Nanobody mutations against a staphylococcal YolD-like protein

Target, a YolD-like family protein from Staphylococcus (possibly one domain of it): MSDDQLQEINENVSSKISKNILTDLDYWQDGYIYSIQCYINKIDEFNGFMIITNSNSNNKLRIPLSSIVSVQ

Starting nanobody (VHH): QVQLQESGGGLVQAGGSLRLSCAASGTSLGSRADGWYRQAPGKERELVAGISLFGSTVYADSVKGRFTISRDNAKNTVYLQMNSLKPEDTAVYYCAVYGSSGLGGRRLETYWGQGTQVTVSS

The predicted pose of the binder on its target:
């Protein structure tokens, strides 16, 4: 992955955080892909997690960045 | 419009190696997650290796240390290097690329190749 592609992805996610945009997130867990509708609260780059709030339950979740398939 | 062409499967003896390739057209690799899955007879399709949206890799526990996923963006191709193969690795291997539907862009589309058979004899 080029630095330009990574920068574009980070800017898109940052926009969703700052604008509190309802987001469709897909991620791997236990060999499966799960989809969740959420708001992205922050990226913990040091520990490698995305912190989200489930839009339906309002529960906060930590999703490993290594597991993120799509942010839409 | 997205098309995936898998290659590199075949019959190999236990302890051997194979390198699978998945050439993509109609999308650019590296802007989304990519993965290799496998399905053995009578089992569900399982993730073998993936490259996340942020470029980090994940592996199934059963293949860690033996399989390596990589991507060549210039060739728009994702690879799976399989070393120290075991009979239990016998399966149809599928390449997956994730992208949008093209309209609105709010729905994940998963694109699959046709699969390539890997058979590991004892």
């Amino acid at each position: 992955m080029s630095d330009d592609q990574l920068q574009e992805i980070n800017e898109n996610v940052s926009s969703k955080i700052s604008k509190n945009i309802l987001t469709d997130l897909d991620y791997w867990q236990d060999g499966y892909i799960y989809s969740i509708q959420c708001y992205i609260n922050k990226i913990d780059e040091f520990n490698g997690f995305m912190i989200i709030t489930n839009s339906n339950s309002n529960n906060k979740l930590r999703i490993p960045l290594s597991s993120i398939v799509s942010v839409q | 419009q997205v098309q995936l062409q898998e290659s590199g499967g075949g019959l190999v003896q236990a302890g051997g190696s194979l390198r699978l390739s998945c050439a993509a057209s109609g999308t650019s690799l590296g802007s989304r997650a990519d993965g290799w899955y496998r399905q053995a007879p009578g089992k569900e399709r399982e993730l073998v290796a993936g490259i996340s949206l942020f470029g980090s890799t994940v592996y199934a526990d059963s293949v860690k240390g033996r399989f390596t996923i990589s991507r060549d963006n210039a060739k728009n191709t994702v690879y799976l290097q399989m070393n120290s193969l075991k009979p239990e690795d016998t399966a149809v291997y599928y390449c997956a690329v994730y992208g949008s539907s093209g309209l609105g862009g709010r729905r994940l589309e998963t694109y699959w190749g046709q699969g390539t058979q890997v058979t590991v004899s004892s």

Residues are numbered sequentially along each chain, not by an antibody scheme. All structures and binding outcomes here were computed, not measured.

In the starting model, the binder's CDR2 residues L53 and F54 lay against a hydrophobic patch formed by target I9, M50, L65, I68 and V71. Binder A33, L47, V58, Y98 and L108 covered a strand surface around target W28, I33 and V69. The template below is the best design at each point, beginning with this one.

Round 1. L29W with F54H sent computed binding sharply down. In the template, CDR1 L29 only grazed target Q5, while F54 nestled among target I9, M50, L65 and I68. The variant could not be placed reliably. A polar histidine may suit that greasy patch poorly, but the bulky tryptophan could also have been responsible.

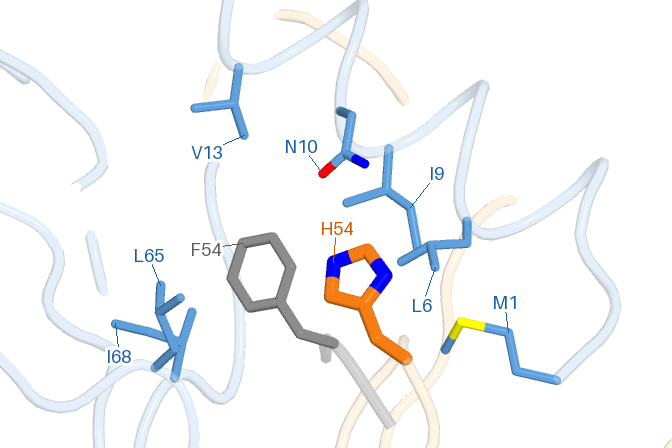
F54H overlaid on the template's pose near target I9, L65 and I68, with the old side chain gray, the new one orange and target residues blue. Only one of the repeated predictions is pictured each time, with dashes for its possible hydrogen bonds; the discussion ignores those that don't recur across predictions.

Round 2. Y98W, in CDR3, reduced predicted binding. The tyrosine had rested against target W28, I33 and V69, and with tryptophan the binding pose became uncertain. The larger ring system may not fit this space.

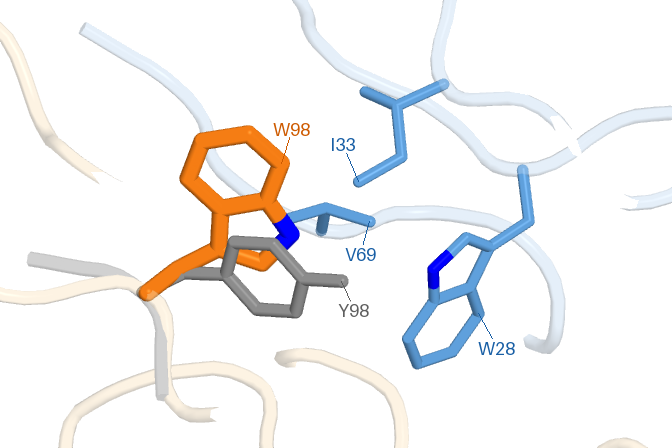
Y98W beside target W28, I33 and V69.

Round 3. F54L was expected to be a weaker binder than the template, and it gave no dependable pose. Leucine is still hydrophobic, so the patch around target I9, M50, L65 and I68 probably favors phenylalanine's size and flat shape as well.

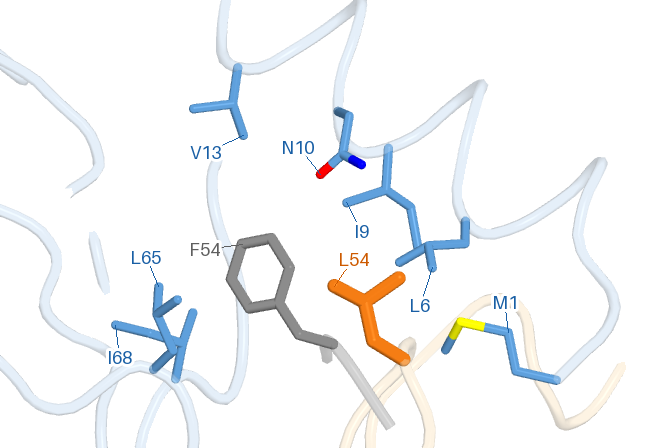
F54L overlaid on the template's pose near target I9, L65 and I68.

Round 4. With Y98N, computed binding went down and the complex could not be modelled with confidence. A small, polar asparagine would probably leave target W28, I33 and V69 poorly covered.

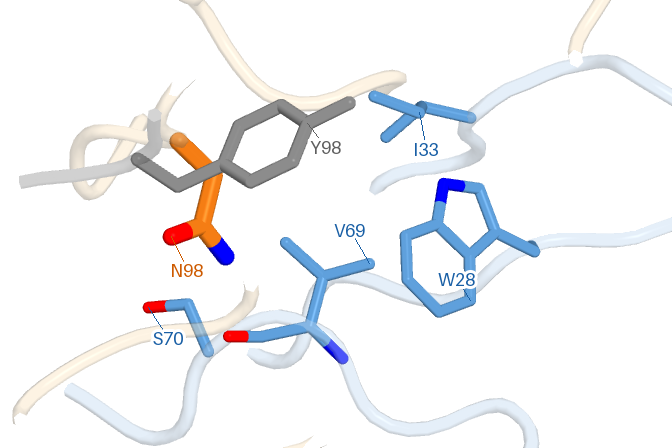
Y98N overlaid on the template's pose near target W28, I33 and V69.

Round 5. R107T, in CDR3, greatly improved predicted binding and became the template. The arginine's backbone had hydrogen-bonded to target Q72, whereas threonine only brushed that residue. The contacts do not explain the gain, though a shorter, β-branched side chain might steady the loop.

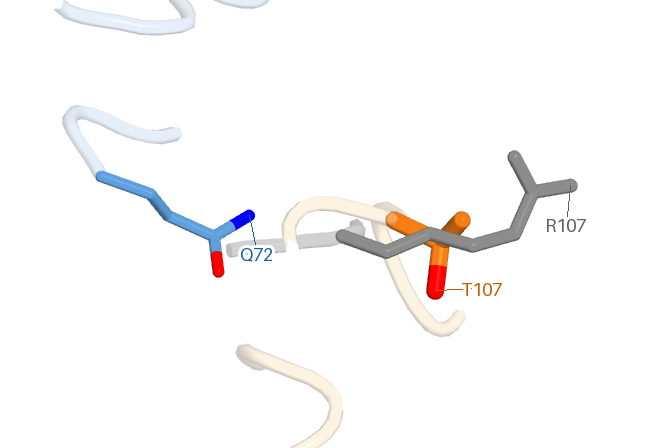
R107T beside target Q72.

Round 6. G50S, in CDR2, scored far below the template. Glycine had made marginal contact with target W28, and the serine variant had no reliable pose. Even a small side chain may crowd the target's indole ring or disturb the binder's backbone here.

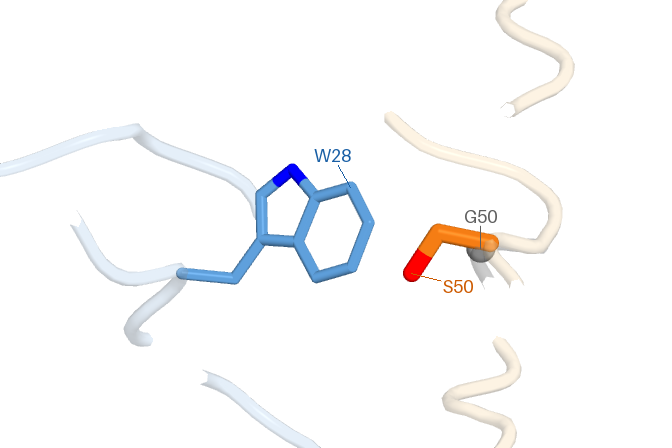
G50S overlaid on the template's pose near target W28.

Round 7. L108H, in CDR3, strongly reduced predicted binding. Leucine had lain across target D26, I33 and V69; histidine met target D24 instead. Binder A33 picked up contact with target W28, but this apparently could not offset the lost nonpolar cover over I33 and V69.

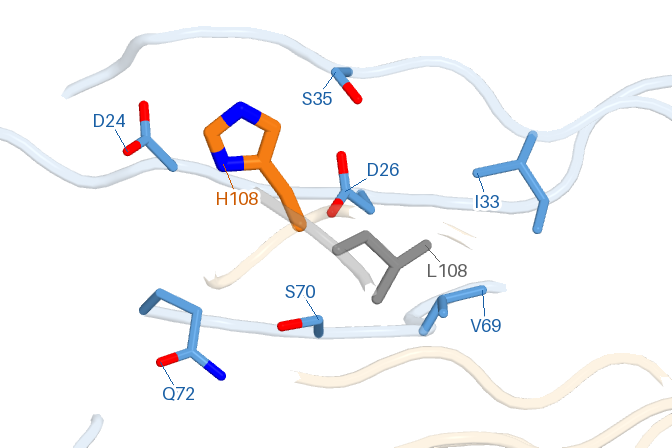
L108H among target D24, D26, I33 and V69.

Round 8. S56L, in CDR2, sent computed binding up and was carried forward. Serine had contacted only target S66, while leucine also reached L65, plausibly extending the hydrophobic contact next to binder F54. The gain came despite the loss of a hydrogen bond from framework N73 to target Q5.

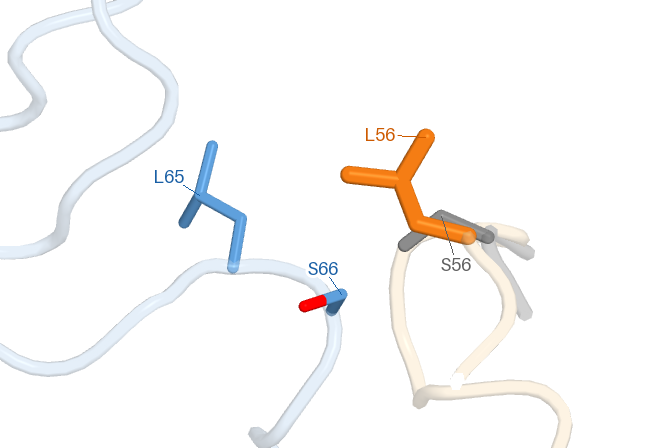
S56L beside target L65 and S66.

Round 9. D34S, in CDR1, left predicted binding essentially unchanged and was not kept. Both side chains sat at the fringe of target W28. A new hydrogen bond from binder S28 to target Q5 brought no evident benefit.

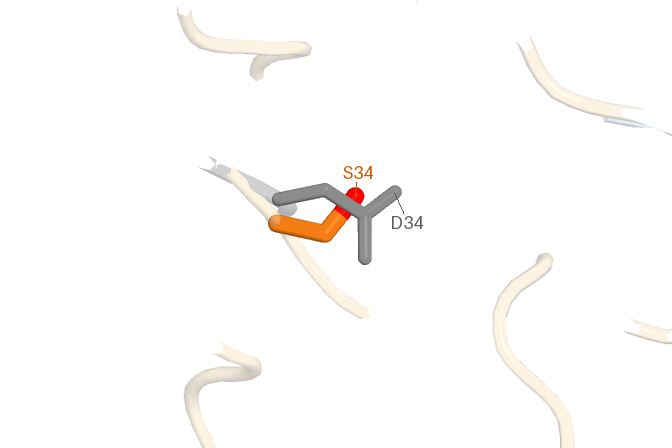
D34S, with no target residue close enough to be drawn.

Round 10. F54W scored below the template. Tryptophan kept the contacts with target I9, M50, L65 and I68, reached V13 and hydrogen-bonded to N10, while binder L53 lost touch with target S70. The bigger ring may have strained the fit of CDR2, so added contacts were no guarantee of a better design.

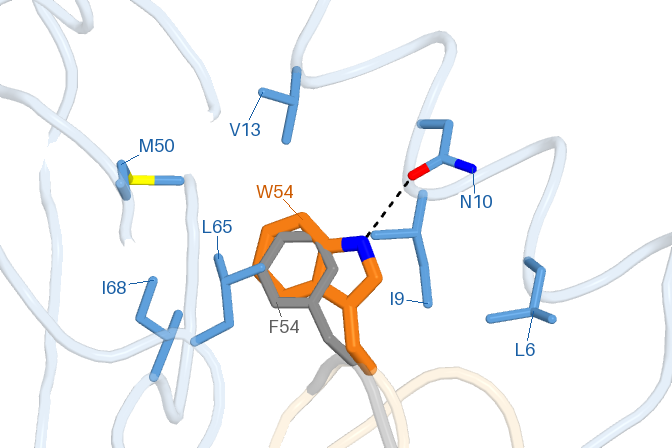
F54W among target I9, N10, V13, M50, L65 and I68.

Round 11. S101D with L108A, both in CDR3, was expected to be a much weaker binder. S101 had skimmed target Q72, and aspartate made no consistent contact. A108 formed a backbone hydrogen bond to target D26 but gave up leucine's contact with I33 and V69. That loss echoed round 7, although the added charge could also have contributed.

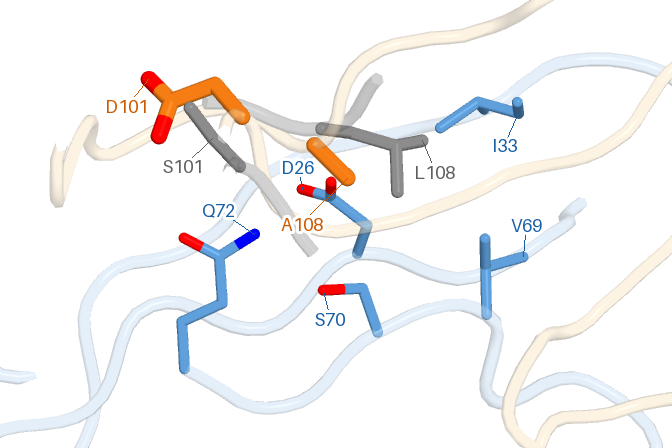
L108A and S101D near target D26, I33, V69 and Q72.

Round 12. I51S, in CDR2, scored about level with the template, which was retained. Either residue had only glancing contact with target W28, suggesting that this side chain contributed little to the interface.

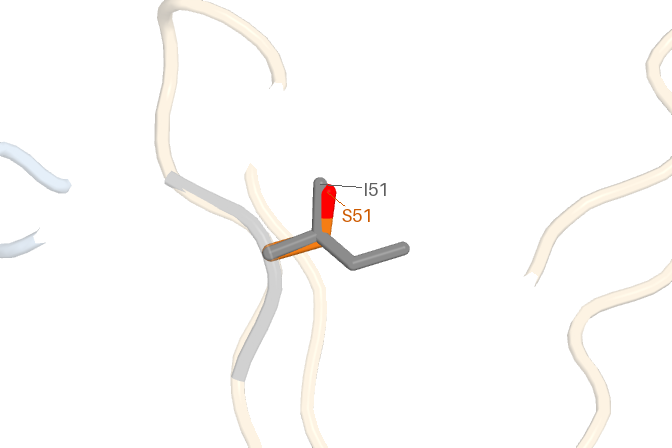
I51S, with no target residue near enough to show.

Round 13. With D34N, computed binding stayed about the same, and the template stood. Asparagine remained peripheral to target W28. Together with round 9, this suggested that the negative charge at binder position 34 mattered little.

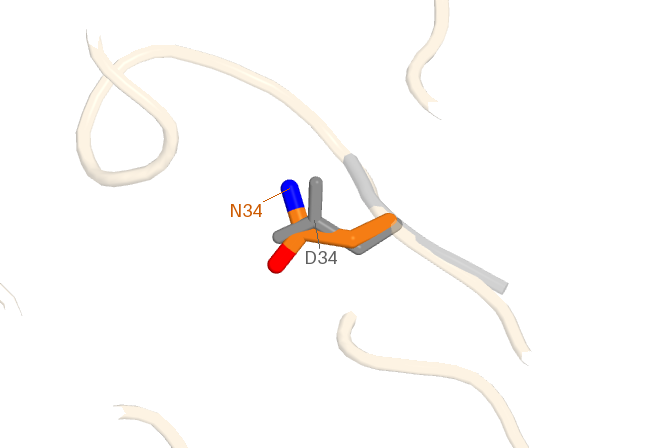
D34N, with no target residue within drawing range.

Round 14. R32N with S100N improved predicted binding, and both entered the template. CDR1 R32 had only grazed target M1, and CDR3 S100 target Q72. Now N32 lay against target S70 and hydrogen-bonded to it, while N100 bonded to S70 and Q72. Short amides, able to donate and accept hydrogen bonds, seem suited to this polar end of the strand.

Binder A33 also gained contact with target W28 and a backbone-to-backbone bond with V69, and binder L29's backbone bonded to target Q5, while binder L53 lost contact with target S70. Neither mutation was tested alone, so the credit belongs to the pair.

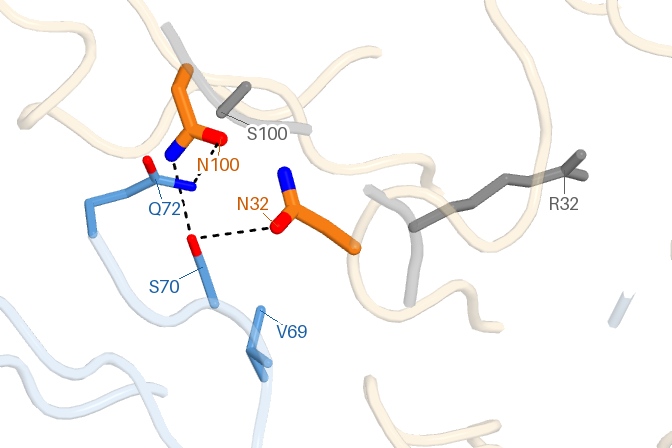
S100N and R32N beside target V69, S70 and Q72.

Round 15. S31L with Y98F made no appreciable difference to predicted binding, and neither was kept. CDR1 position 31 stayed on the margin of target Q5, and phenylalanine preserved tyrosine's contacts with target W28, I33 and V69.

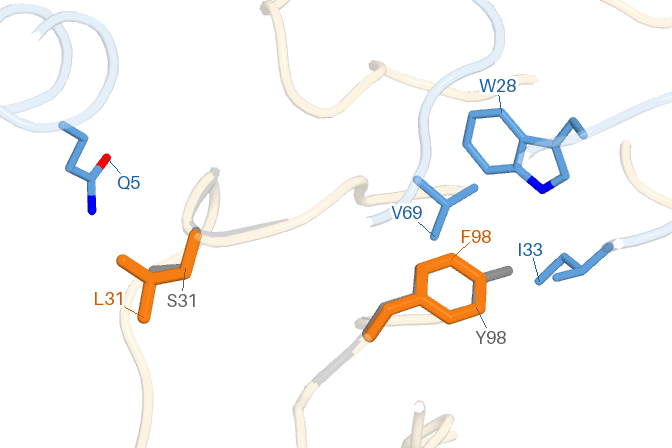
Y98F and S31L near target Q5, W28, I33 and V69.

Round 16. N32K with L53F brought computed binding down. Lysine still touched target S70, but neither it nor binder N100 hydrogen-bonded there any longer. F53 kept leucine's contacts with target I9, I68 and V71, including the backbone bond to I68, and added S70. Binder N73 traded target M1 for Q5, and binder R106 gained hydrogen bonds to target Q72. The broken bonds to S70 were a plausible cause, but the larger ring at position 53 could not be ruled out.

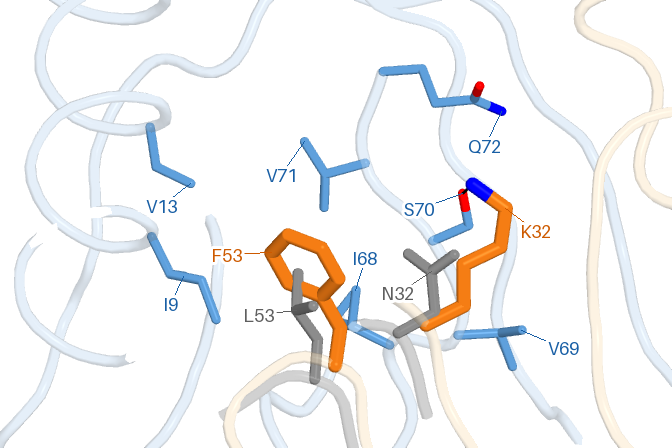
L53F and N32K near target I9, I68, S70 and V71.

Round 17. Y98F alone left predicted binding about unchanged and was not adopted. The ring still met target W28, I33 and V69, though binder N73 lost its hydrogen bond to the backbone of target M1. The tyrosine hydroxyl therefore appeared dispensable.

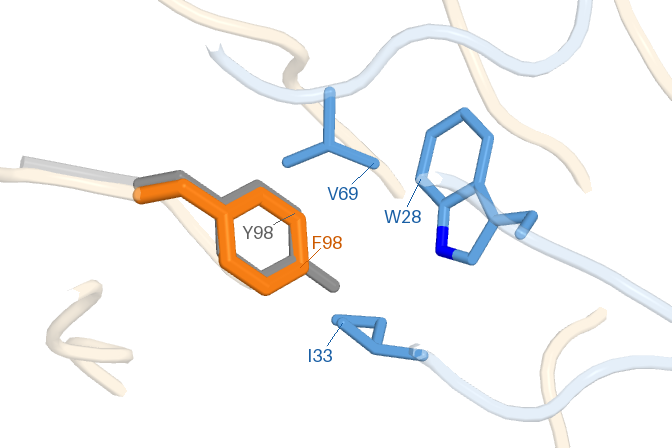
Y98F beside target W28, I33 and V69.

The best design was the round 14 template, carrying R32N, S56L, S100N and R107T. It scored far above the starting nanobody, and its interface was predicted with confidence.

Final sequence: QVQLQESGGGLVQAGGSLRLSCAASGTSLGSNADGWYRQAPGKERELVAGISLFGLTVYADSVKGRFTISRDNAKNTVYLQMNSLKPEDTAVYYCAVYGNSGLGGRTLETYWGQGTQVTVSS

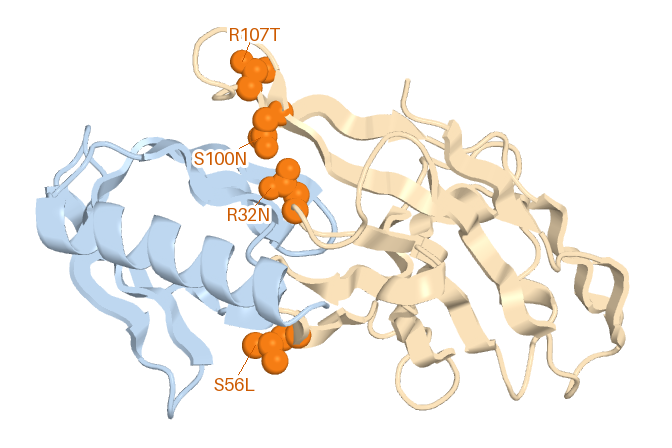
The final complex, with the target pale blue, the binder pale orange and side chains that differ from the start as orange spheres.

The predictions favored closely fitted nonpolar side chains on both hydrophobic surfaces. Against target I9, M50, L65 and I68, they preferred phenylalanine at binder position 54 to leucine or tryptophan, flanked by L53 and a leucine at 56 reaching target L65. Over target W28, I33 and V69, they preferred tyrosine or phenylalanine at binder 98, with leucine at 108 covering I33 and V69.

At target S70 and Q72, the predictions favored paired asparagines at binder 32 and 100, and threonine over arginine at 107. The final model also held backbone bonds from binder A33 and L53 to target V69 and I68, framework hydrogen bonds from Y37 and E44 to target W28 and Y32, and a salt bridge from binder R106 to target D24, none of them tested in isolation.

Binder positions 34 and 51 tolerated the small polar residues tried. The predictions argued against serine in place of G50, against a bulkier or small polar residue at 98, and against losing the leucine at 108.